# Mutations in a nanobody designed against a ParE-like toxin domain

The target is a type II bacterial toxin-antitoxin system ParE-like toxin domain-containing protein.

Target sequence: MIPFFHRPPFERYIKKLVEKPLKNLFQEAVMDILTNPYCGQIKVGDLQGFWGYDIQYKGINYEIAYVIIENDDGSPQSVVFYMAGTRENFWNEIKRYLR

Starting nanobody, numbered sequentially along the chain: QLQLVESGGGLVQAGGSLRLSCTASGSIYNAGWFRQGPGKEREFVAVIAGGDVFIYYVDSVKGRFTISRDNAKNTLYLQMNSLKSEDTAVYYCAAQALNGDPVWYWGKGTRVTVSS

Backbone model:
Amino acid sequence: MIPFFHRPPFERYIKKLVEKPLKNLFQEAVMDILTNPYCGQIKVGDLQGFWGYDIQYKGINYEIAYVIIENDDGSPQSVVFYMAGTRENFWNEIKRYLR
Amino acid sequence: QLQLVESGGGLVQAGGSLRLSCTASGSIYNAGWFRQGPGKEREFVAVIAGGDVFIYYVDSVKGRFTISRDNAKNTLYLQMNSLKSEDTAVYYCAAQALNGDPVWYWGKGTRVTVSS
């Protein structure tokens, strides 16, 4: 696994997870990202530089927003987990956080 | 700035146990144990993240090693049971300061040697 960091919105969200099956899905998603950071979906436009990882649970779409910090040779150096949440308004929340 | 000091390494027979400790100069948030065997690259062993919401182990140590922490003492532990010769390595503590810069700080390591 590569080095990683949690930003406060991500921290707050994962601490609120109560249902164990959902918590396990988030734990597995974080490990997938730390094993291969490019497994998510790259974002474009105002969100350039961000990646998203989708989690589906009981008909609800959840997403993890993260950034890959790369070495000069393009290999992944570290991952910064910015936020997690449901898809509705999720990326607007990230834009507000970055201000 | 976070300073980390490991202890508890040593020589142990295969099948034995050791407990590693890592004392931090301040409060820690994400933390873990990493190791570097002879002629090998450093690999993660166990990580405790998100205020212990997520706990990860490398497959080779699952069921044998247990990571834990004592926040009141700023101390991270690794209980290592059923040790094997392939567990021989320098073990490093790494952690991030609570409410600090997004930096992983590293200890100088403690040597574990498992003899057959």
């Amino acid at each position: 696994m590569i080095p990683f960091f949690h930003r406060p919105p991500f921290e707050r969200y994962i601490k609120k997870l109560v249902e164990k099956p959902l918590k396990n899905l988030f734990q597995e998603a974080v490990m997938d990202i730390l094993t291969n950071p490019y497994c998510g979906q790259i974002k474009v436009g105002d969100l350039q530089g961000f990646w998203g990882y989708d989690i589906q649970y009981k008909g609800i779409n959840y997403e993890i927003a993260y950034v890959i910090i790369e070495n000069d040779d393009g290999s992944p150096q570290s991952v910064v987990f910015y936020m997690a949440g449901t898809r509705e308004n999720f990326w607007n929340e990230i834009k507000r956080y970055l201000r | 700035q976070l300073q980390l000091v490991e202890s508890g390494g040593g020589l142990v027979q295969a099948g034995g146990s050791l407990r590693l400790s890592c004392t931090a100069s301040g409060s820690i948030y994400n933390a873990g144990w990493f190791r570097q065997g002879p002629g090998k690259e450093r690999e993660f062993v166990a990580v405790i993240a998100g205020g212990d919401v997520f706990i990860y182990y490398v497959d080779s140590v699952k069921g044998r090693f247990t990571i834990s922490r004592d926040n009141a003492k700023n101390t991270l532990y690794l209980q290592m049971n059923s040790l094997k010769s392939e567990d021989t390595a320098v073990y490093y503590c790494a952690a991030q300061a609570l409410n600090g810069d997004p930096v992983w700080y590293w200890g100088k390591g403690t040597r574990v040697t498992v003899s057959s």

The structures and binding effects described here, however reasonable, are computed and have not been measured.

## Binder positions near target F4 and H6

The starting design serves as the first template, and on it G100D is predicted to be very harmful. Binder G100 has no stable contact with the target, and the aspartate mutant cannot be placed reliably, so contacts do not explain the loss.

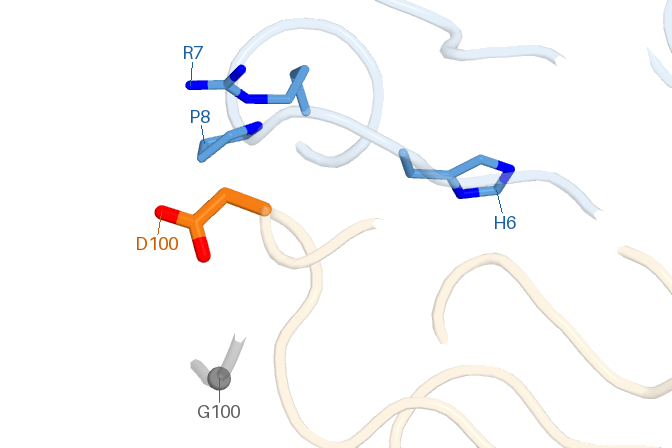
G100D overlaid on the template's pose near target H6, R7 and P8, with the old side chain gray, the new one orange and target residues blue. In every panel, a dashed line is a polar contact in that particular model; a bond that most other predictions lack is treated as absent in the text.

A49L is also predicted to be very harmful. Binder A49 rests against target F4, whereas the leucine mutant yields no trustworthy model of the complex. The site may have room only for a small side chain.

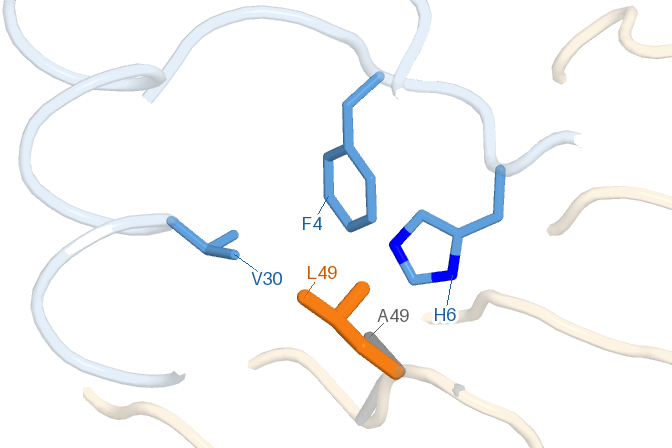
A49L overlaid on the template's pose, with target F4, H6 and V30.

The G50F mutation is predicted to be very helpful. Glycine only grazes target H6, I14 and K15, while phenylalanine lies against target F4, H6 and F10. The new ring probably fills vacant space among these aromatic side chains and buries nonpolar surface. This mutant becomes the template.

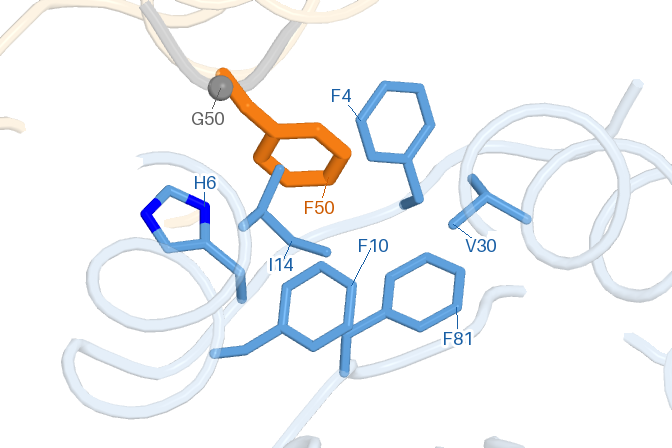
G50F among target F4, H6, F10, I14, V30 and F81.

Together, Y29F and N30L are predicted to be strongly harmful. Binder F29 still touches target H6 and E11 but lacks the hydroxyl that bonded to E11, which now bonds to the backbone of binder G51. L30 meets target F4 as the asparagine did, but binder W104 loses its packing there. Neither mutation can be blamed separately.

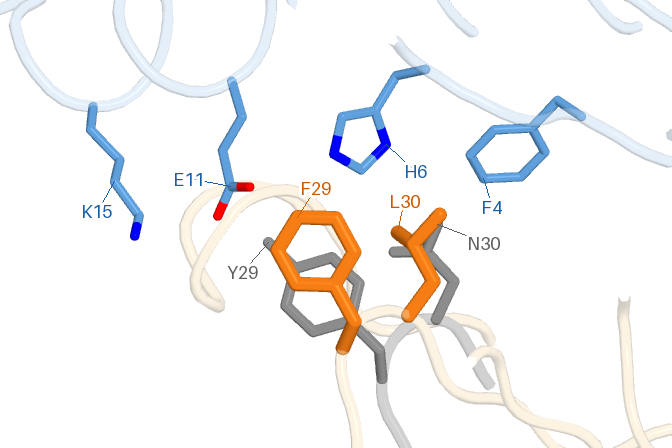
Y29F and N30L with target F4, H6, E11 and K15.

Repeated on the template carrying F50, A49L is again predicted to be very harmful. Leucine keeps the contact with target F4, and the binder gains contacts with target I14 and K15. However, binder V47 leaves target F4, W104 leaves target F5, and Y56 loses its bond to the target Q27 backbone. The extra bulk seems to displace its neighbors.

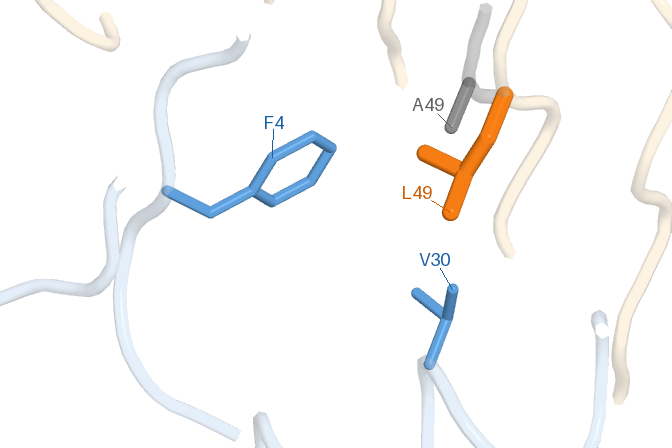
A49L beside target F4 and V30.

## The target helices and the binder's CDR3 loop

The double mutant Y56F/N99S is predicted to be helpful. Binder position 56 gives up its hydrogen bond to the target Q27 backbone, keeps touching target M1, Q27 and M31, and adds V30, a largely nonpolar patch suited to phenylalanine. In the binder's CDR3 loop, N99 had no lasting partner, but S99 hydrogen-bonds to target H6 and E11, and the G100 backbone also bonds to H6. Either change could account for the gain, and both enter the template.

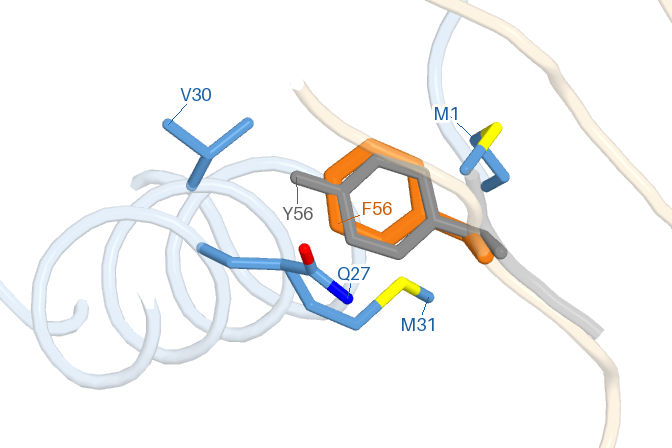
Y56F with target M1, Q27, V30 and M31.

Combining Y29A with G100D is predicted to be harmless, with no clear gain, so the template stays. Alanine loses the tyrosine's contact with target H6 and its bond to E11. D100 merely brushes target F5, H6 and R7, lacking the glycine's backbone bond, and binder S99 loses its earlier bonds. New bonds to target H6, from binder N30 and the S99 backbone, may compensate. Aspartate at 100 is thus tolerated here, unlike in the starting design.

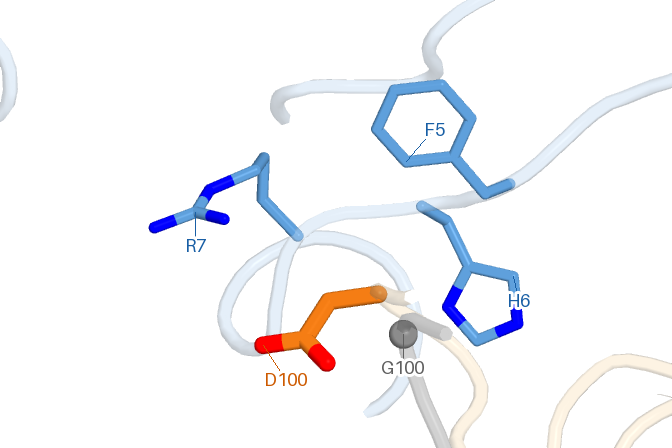
G100D near target F5, H6 and R7.

W104F is predicted to be strongly harmful. The binder's tryptophan both touches target F4 and hydrogen-bonds to its backbone. Phenylalanine contacts target P3, F4 and F5 but has no ring NH to donate, and the bonds from binder S99 and G100 disappear too. The tryptophan plausibly anchors the loop in a way that broader packing cannot replace.

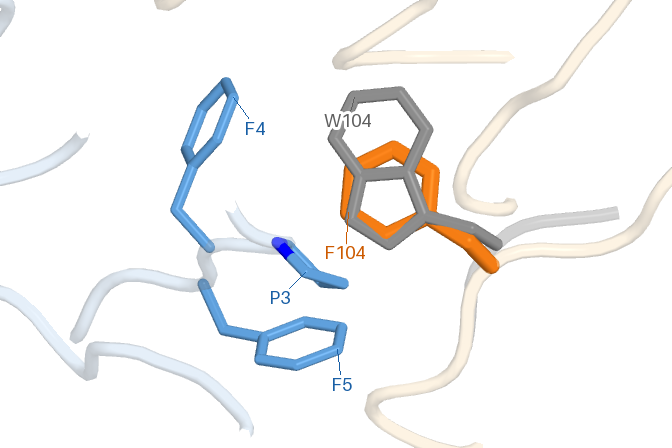
W104F against target P3, F4 and F5.

The pair F50Y and D101L is predicted to be harmful. Binder Y50 touches target H6 and makes a backbone hydrogen bond with it, but loses target F4 and F10. L101 lacks even the aspartate's faint contact with target F5, and binder S99 and G100 lose their bonds. A hydroxyl may fit poorly in the aromatic cluster, although its effect is not isolated.

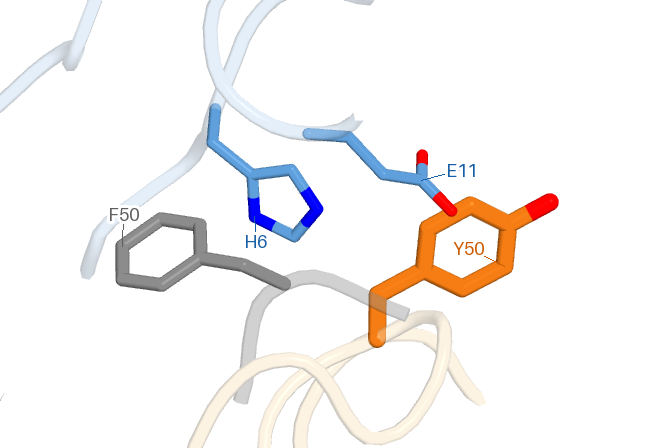
F50Y near target H6 and E11, with the template binder overlaid on the mutant's pose.

Y29V with F56L is likewise predicted to be harmful. Valine hardly reaches target H6 and cannot replace the tyrosine's bond to E11, while leucine keeps target Q27 but loses M1, V30 and M31. Binder S99 also releases target E11, and G100 releases H6. Since an earlier mutant tolerates the removal of Y29, reduced packing at 56 is the likelier cause.

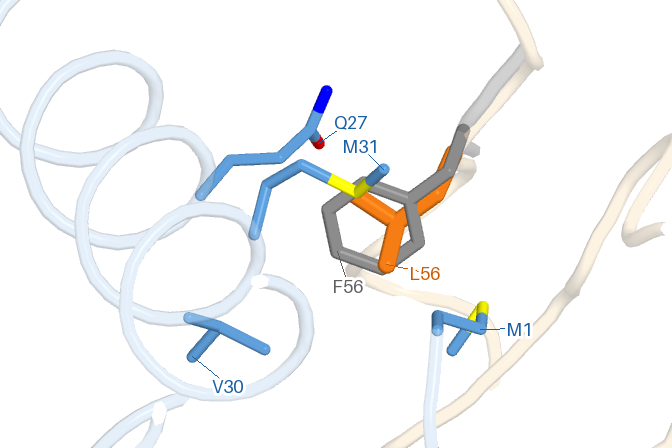
F56L with target M1, Q27, V30 and M31.

On its own, F56P is predicted to be harmful. Of the phenylalanine's partners, proline retains only target M31. Binder F54 also loses target I14 and F26, and I55 loses its backbone bond to target Q27. Proline probably distorts this binder segment, at a cost that new contacts with target H6 and V30 do not repay.

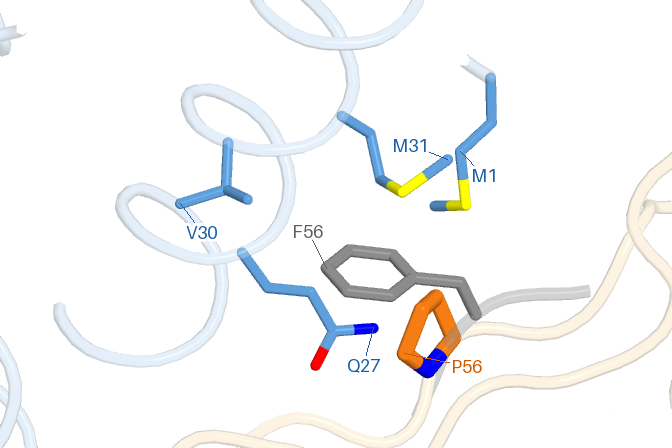
F56P beside target M1, Q27, V30 and M31.

The G100A/P102G mutant is predicted to be very harmful. Alanine loses the backbone bond to target H6, glycine only skims target F5 where proline packed, and binder S99 no longer bonds to target H6 or E11. Glycine and proline strongly influence backbone shape, so the loop may be rearranged, though the two effects cannot be separated.

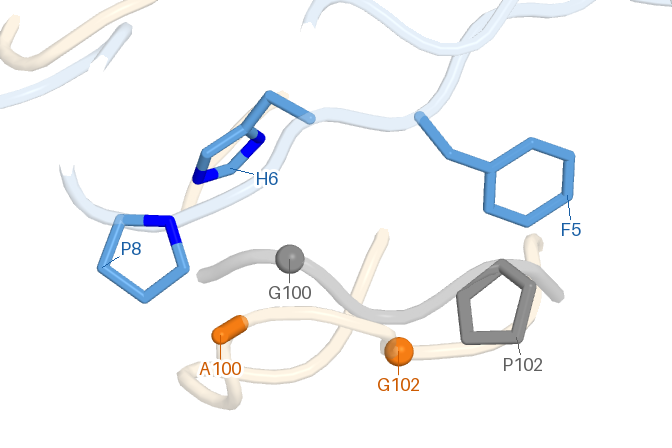
G100A and P102G with target F5, H6 and P8.

S99R together with G100S is predicted to be harmful. Arginine forms a salt bridge with target E11 in place of the serine's bonds to H6 and E11. S100 loses the backbone bond to target H6 and only grazes F5. The charge pair apparently does not make up for the lost bonds.

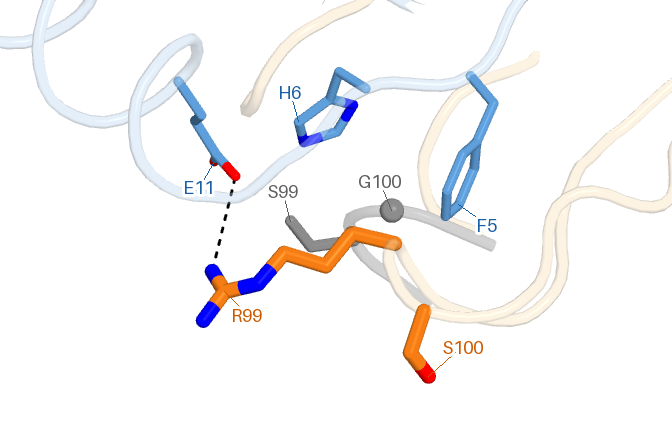
S99R and G100S with target F5, H6 and E11.

## The margins of the interface

V47M is predicted to be harmless, leaving the design about as it was. Valine touches target M1, and methionine reaches F4 as well. The added contact brings no evident benefit, perhaps because other binder residues already cover F4, and the template keeps valine.

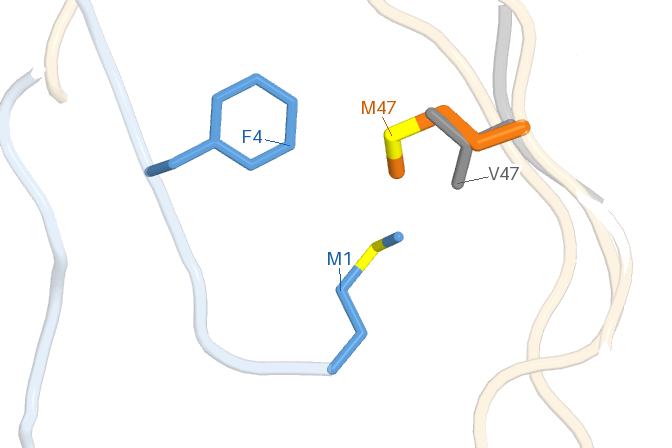
V47M beside target M1 and F4.

The I28F mutation is also predicted to be harmless and essentially neutral. Neither side chain holds a contact with the target, which likely explains the indifference. It is not carried forward.

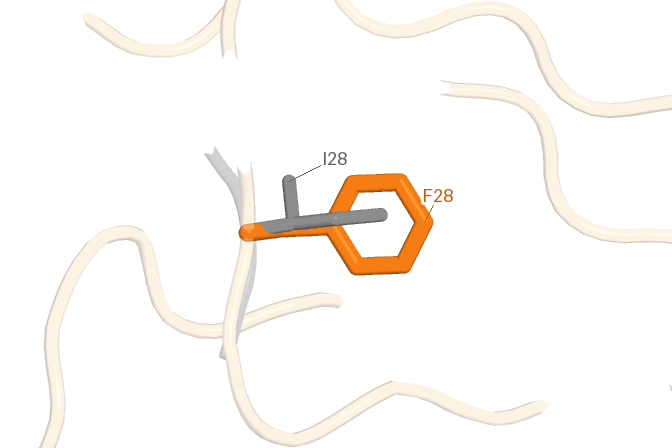
I28F, with no target residue near enough to be drawn.

S99Y is predicted to be harmful. Tyrosine leans on target P8 instead of bonding to H6 and E11, and binder G100 loses its bond to H6. Binder N30 gains a bond to target H6 and F50 reaches V30, but the large ring appears unable to take over the serine's close polar role.

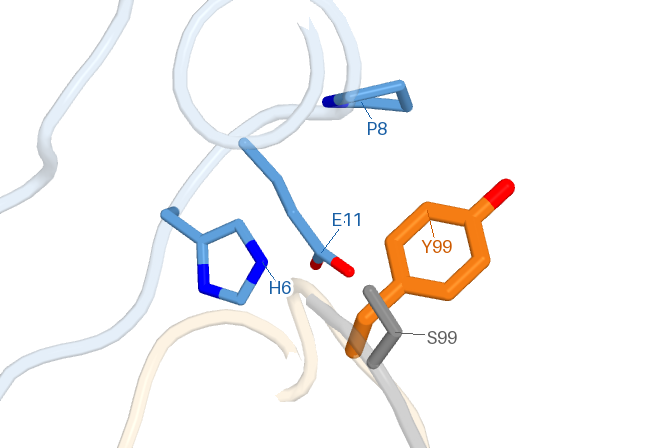
S99Y with target H6, P8 and E11.

## The nonpolar patch at target I14, F26 and V30

F54V is predicted to be strongly harmful. Phenylalanine spans target I14, F26, Q27 and V30, whereas valine reaches only Q27. Binder V53 also loses target K15, and F56 loses V30. Valine is nonpolar but seemingly too short to fill this site.

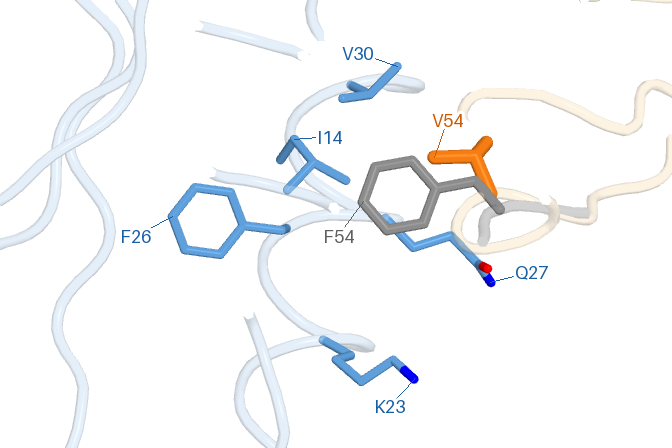
F54V among target I14, K23, F26, Q27 and V30.

In combination, F54S and S99Y are predicted to be very harmful. Serine scarcely meets target I14 and Q27 and gives up F26 and V30. Y99 lies against target H6 and P8, with the bonds of binder S99 and G100 gone. S99Y alone costs less, which suggests that removing the F54 ring adds to the damage.

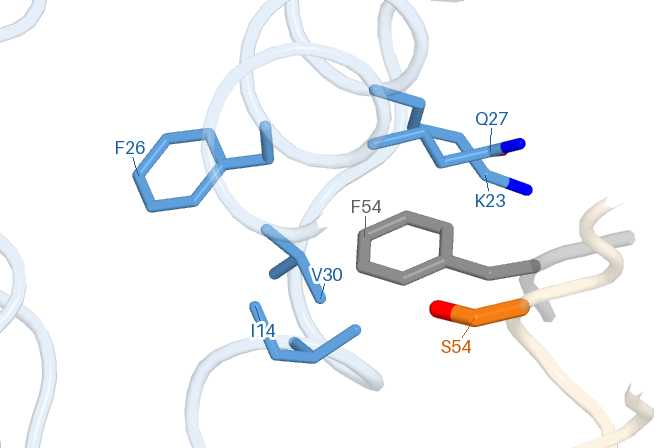
F54S among target I14, K23, F26, Q27 and V30.

## The whole interface

The best design carries G50F, Y56F and N99S. It is predicted to be far better than the starting nanobody, and its interface is modelled with confidence.

Final sequence: QLQLVESGGGLVQAGGSLRLSCTASGSIYNAGWFRQGPGKEREFVAVIAFGDVFIFYVDSVKGRFTISRDNAKNTLYLQMNSLKSEDTAVYYCAAQALSGDPVWYWGKGTRVTVSS

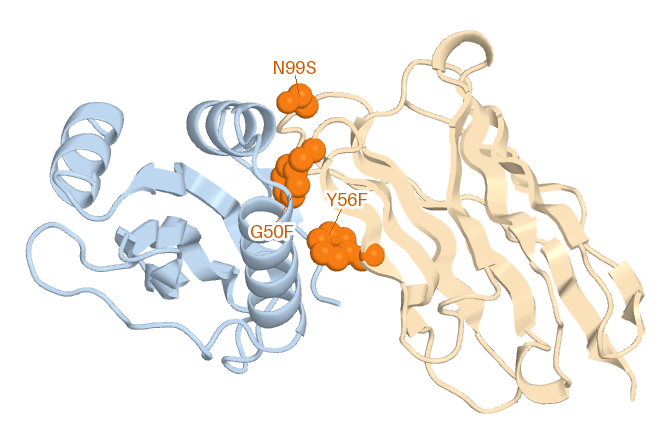
The final complex, with the target pale blue, the binder pale orange and the side chains from G50F, Y56F and N99S as orange spheres.

The predictions favor a binder that covers this target's nonpolar surface with phenylalanine rings: F50 against target F4, H6 and F10; F54 against I14, F26, Q27 and V30; and F56 against M1, Q27, V30 and M31. Beside these, they favor a small alanine at binder position 49 and a tryptophan at 104 that can bond to the target F4 backbone. In CDR3, small residues that hydrogen-bond to target H6, as S99 and G100 do, are preferred, although more than one bonding arrangement is tolerated.

Binder positions 28 and 47 accept the larger nonpolar residues tried, and Y29 is dispensable in at least one combination. The predictions argue against bulk at 49 or 99, short side chains at 54, proline at 56 and loss of the hydrogen-bond donor at 104. On the weaker evidence of double mutants, they also disfavor tyrosine at 50, leucine at 56, and the pairs Y29F/N30L and G100A/P102G.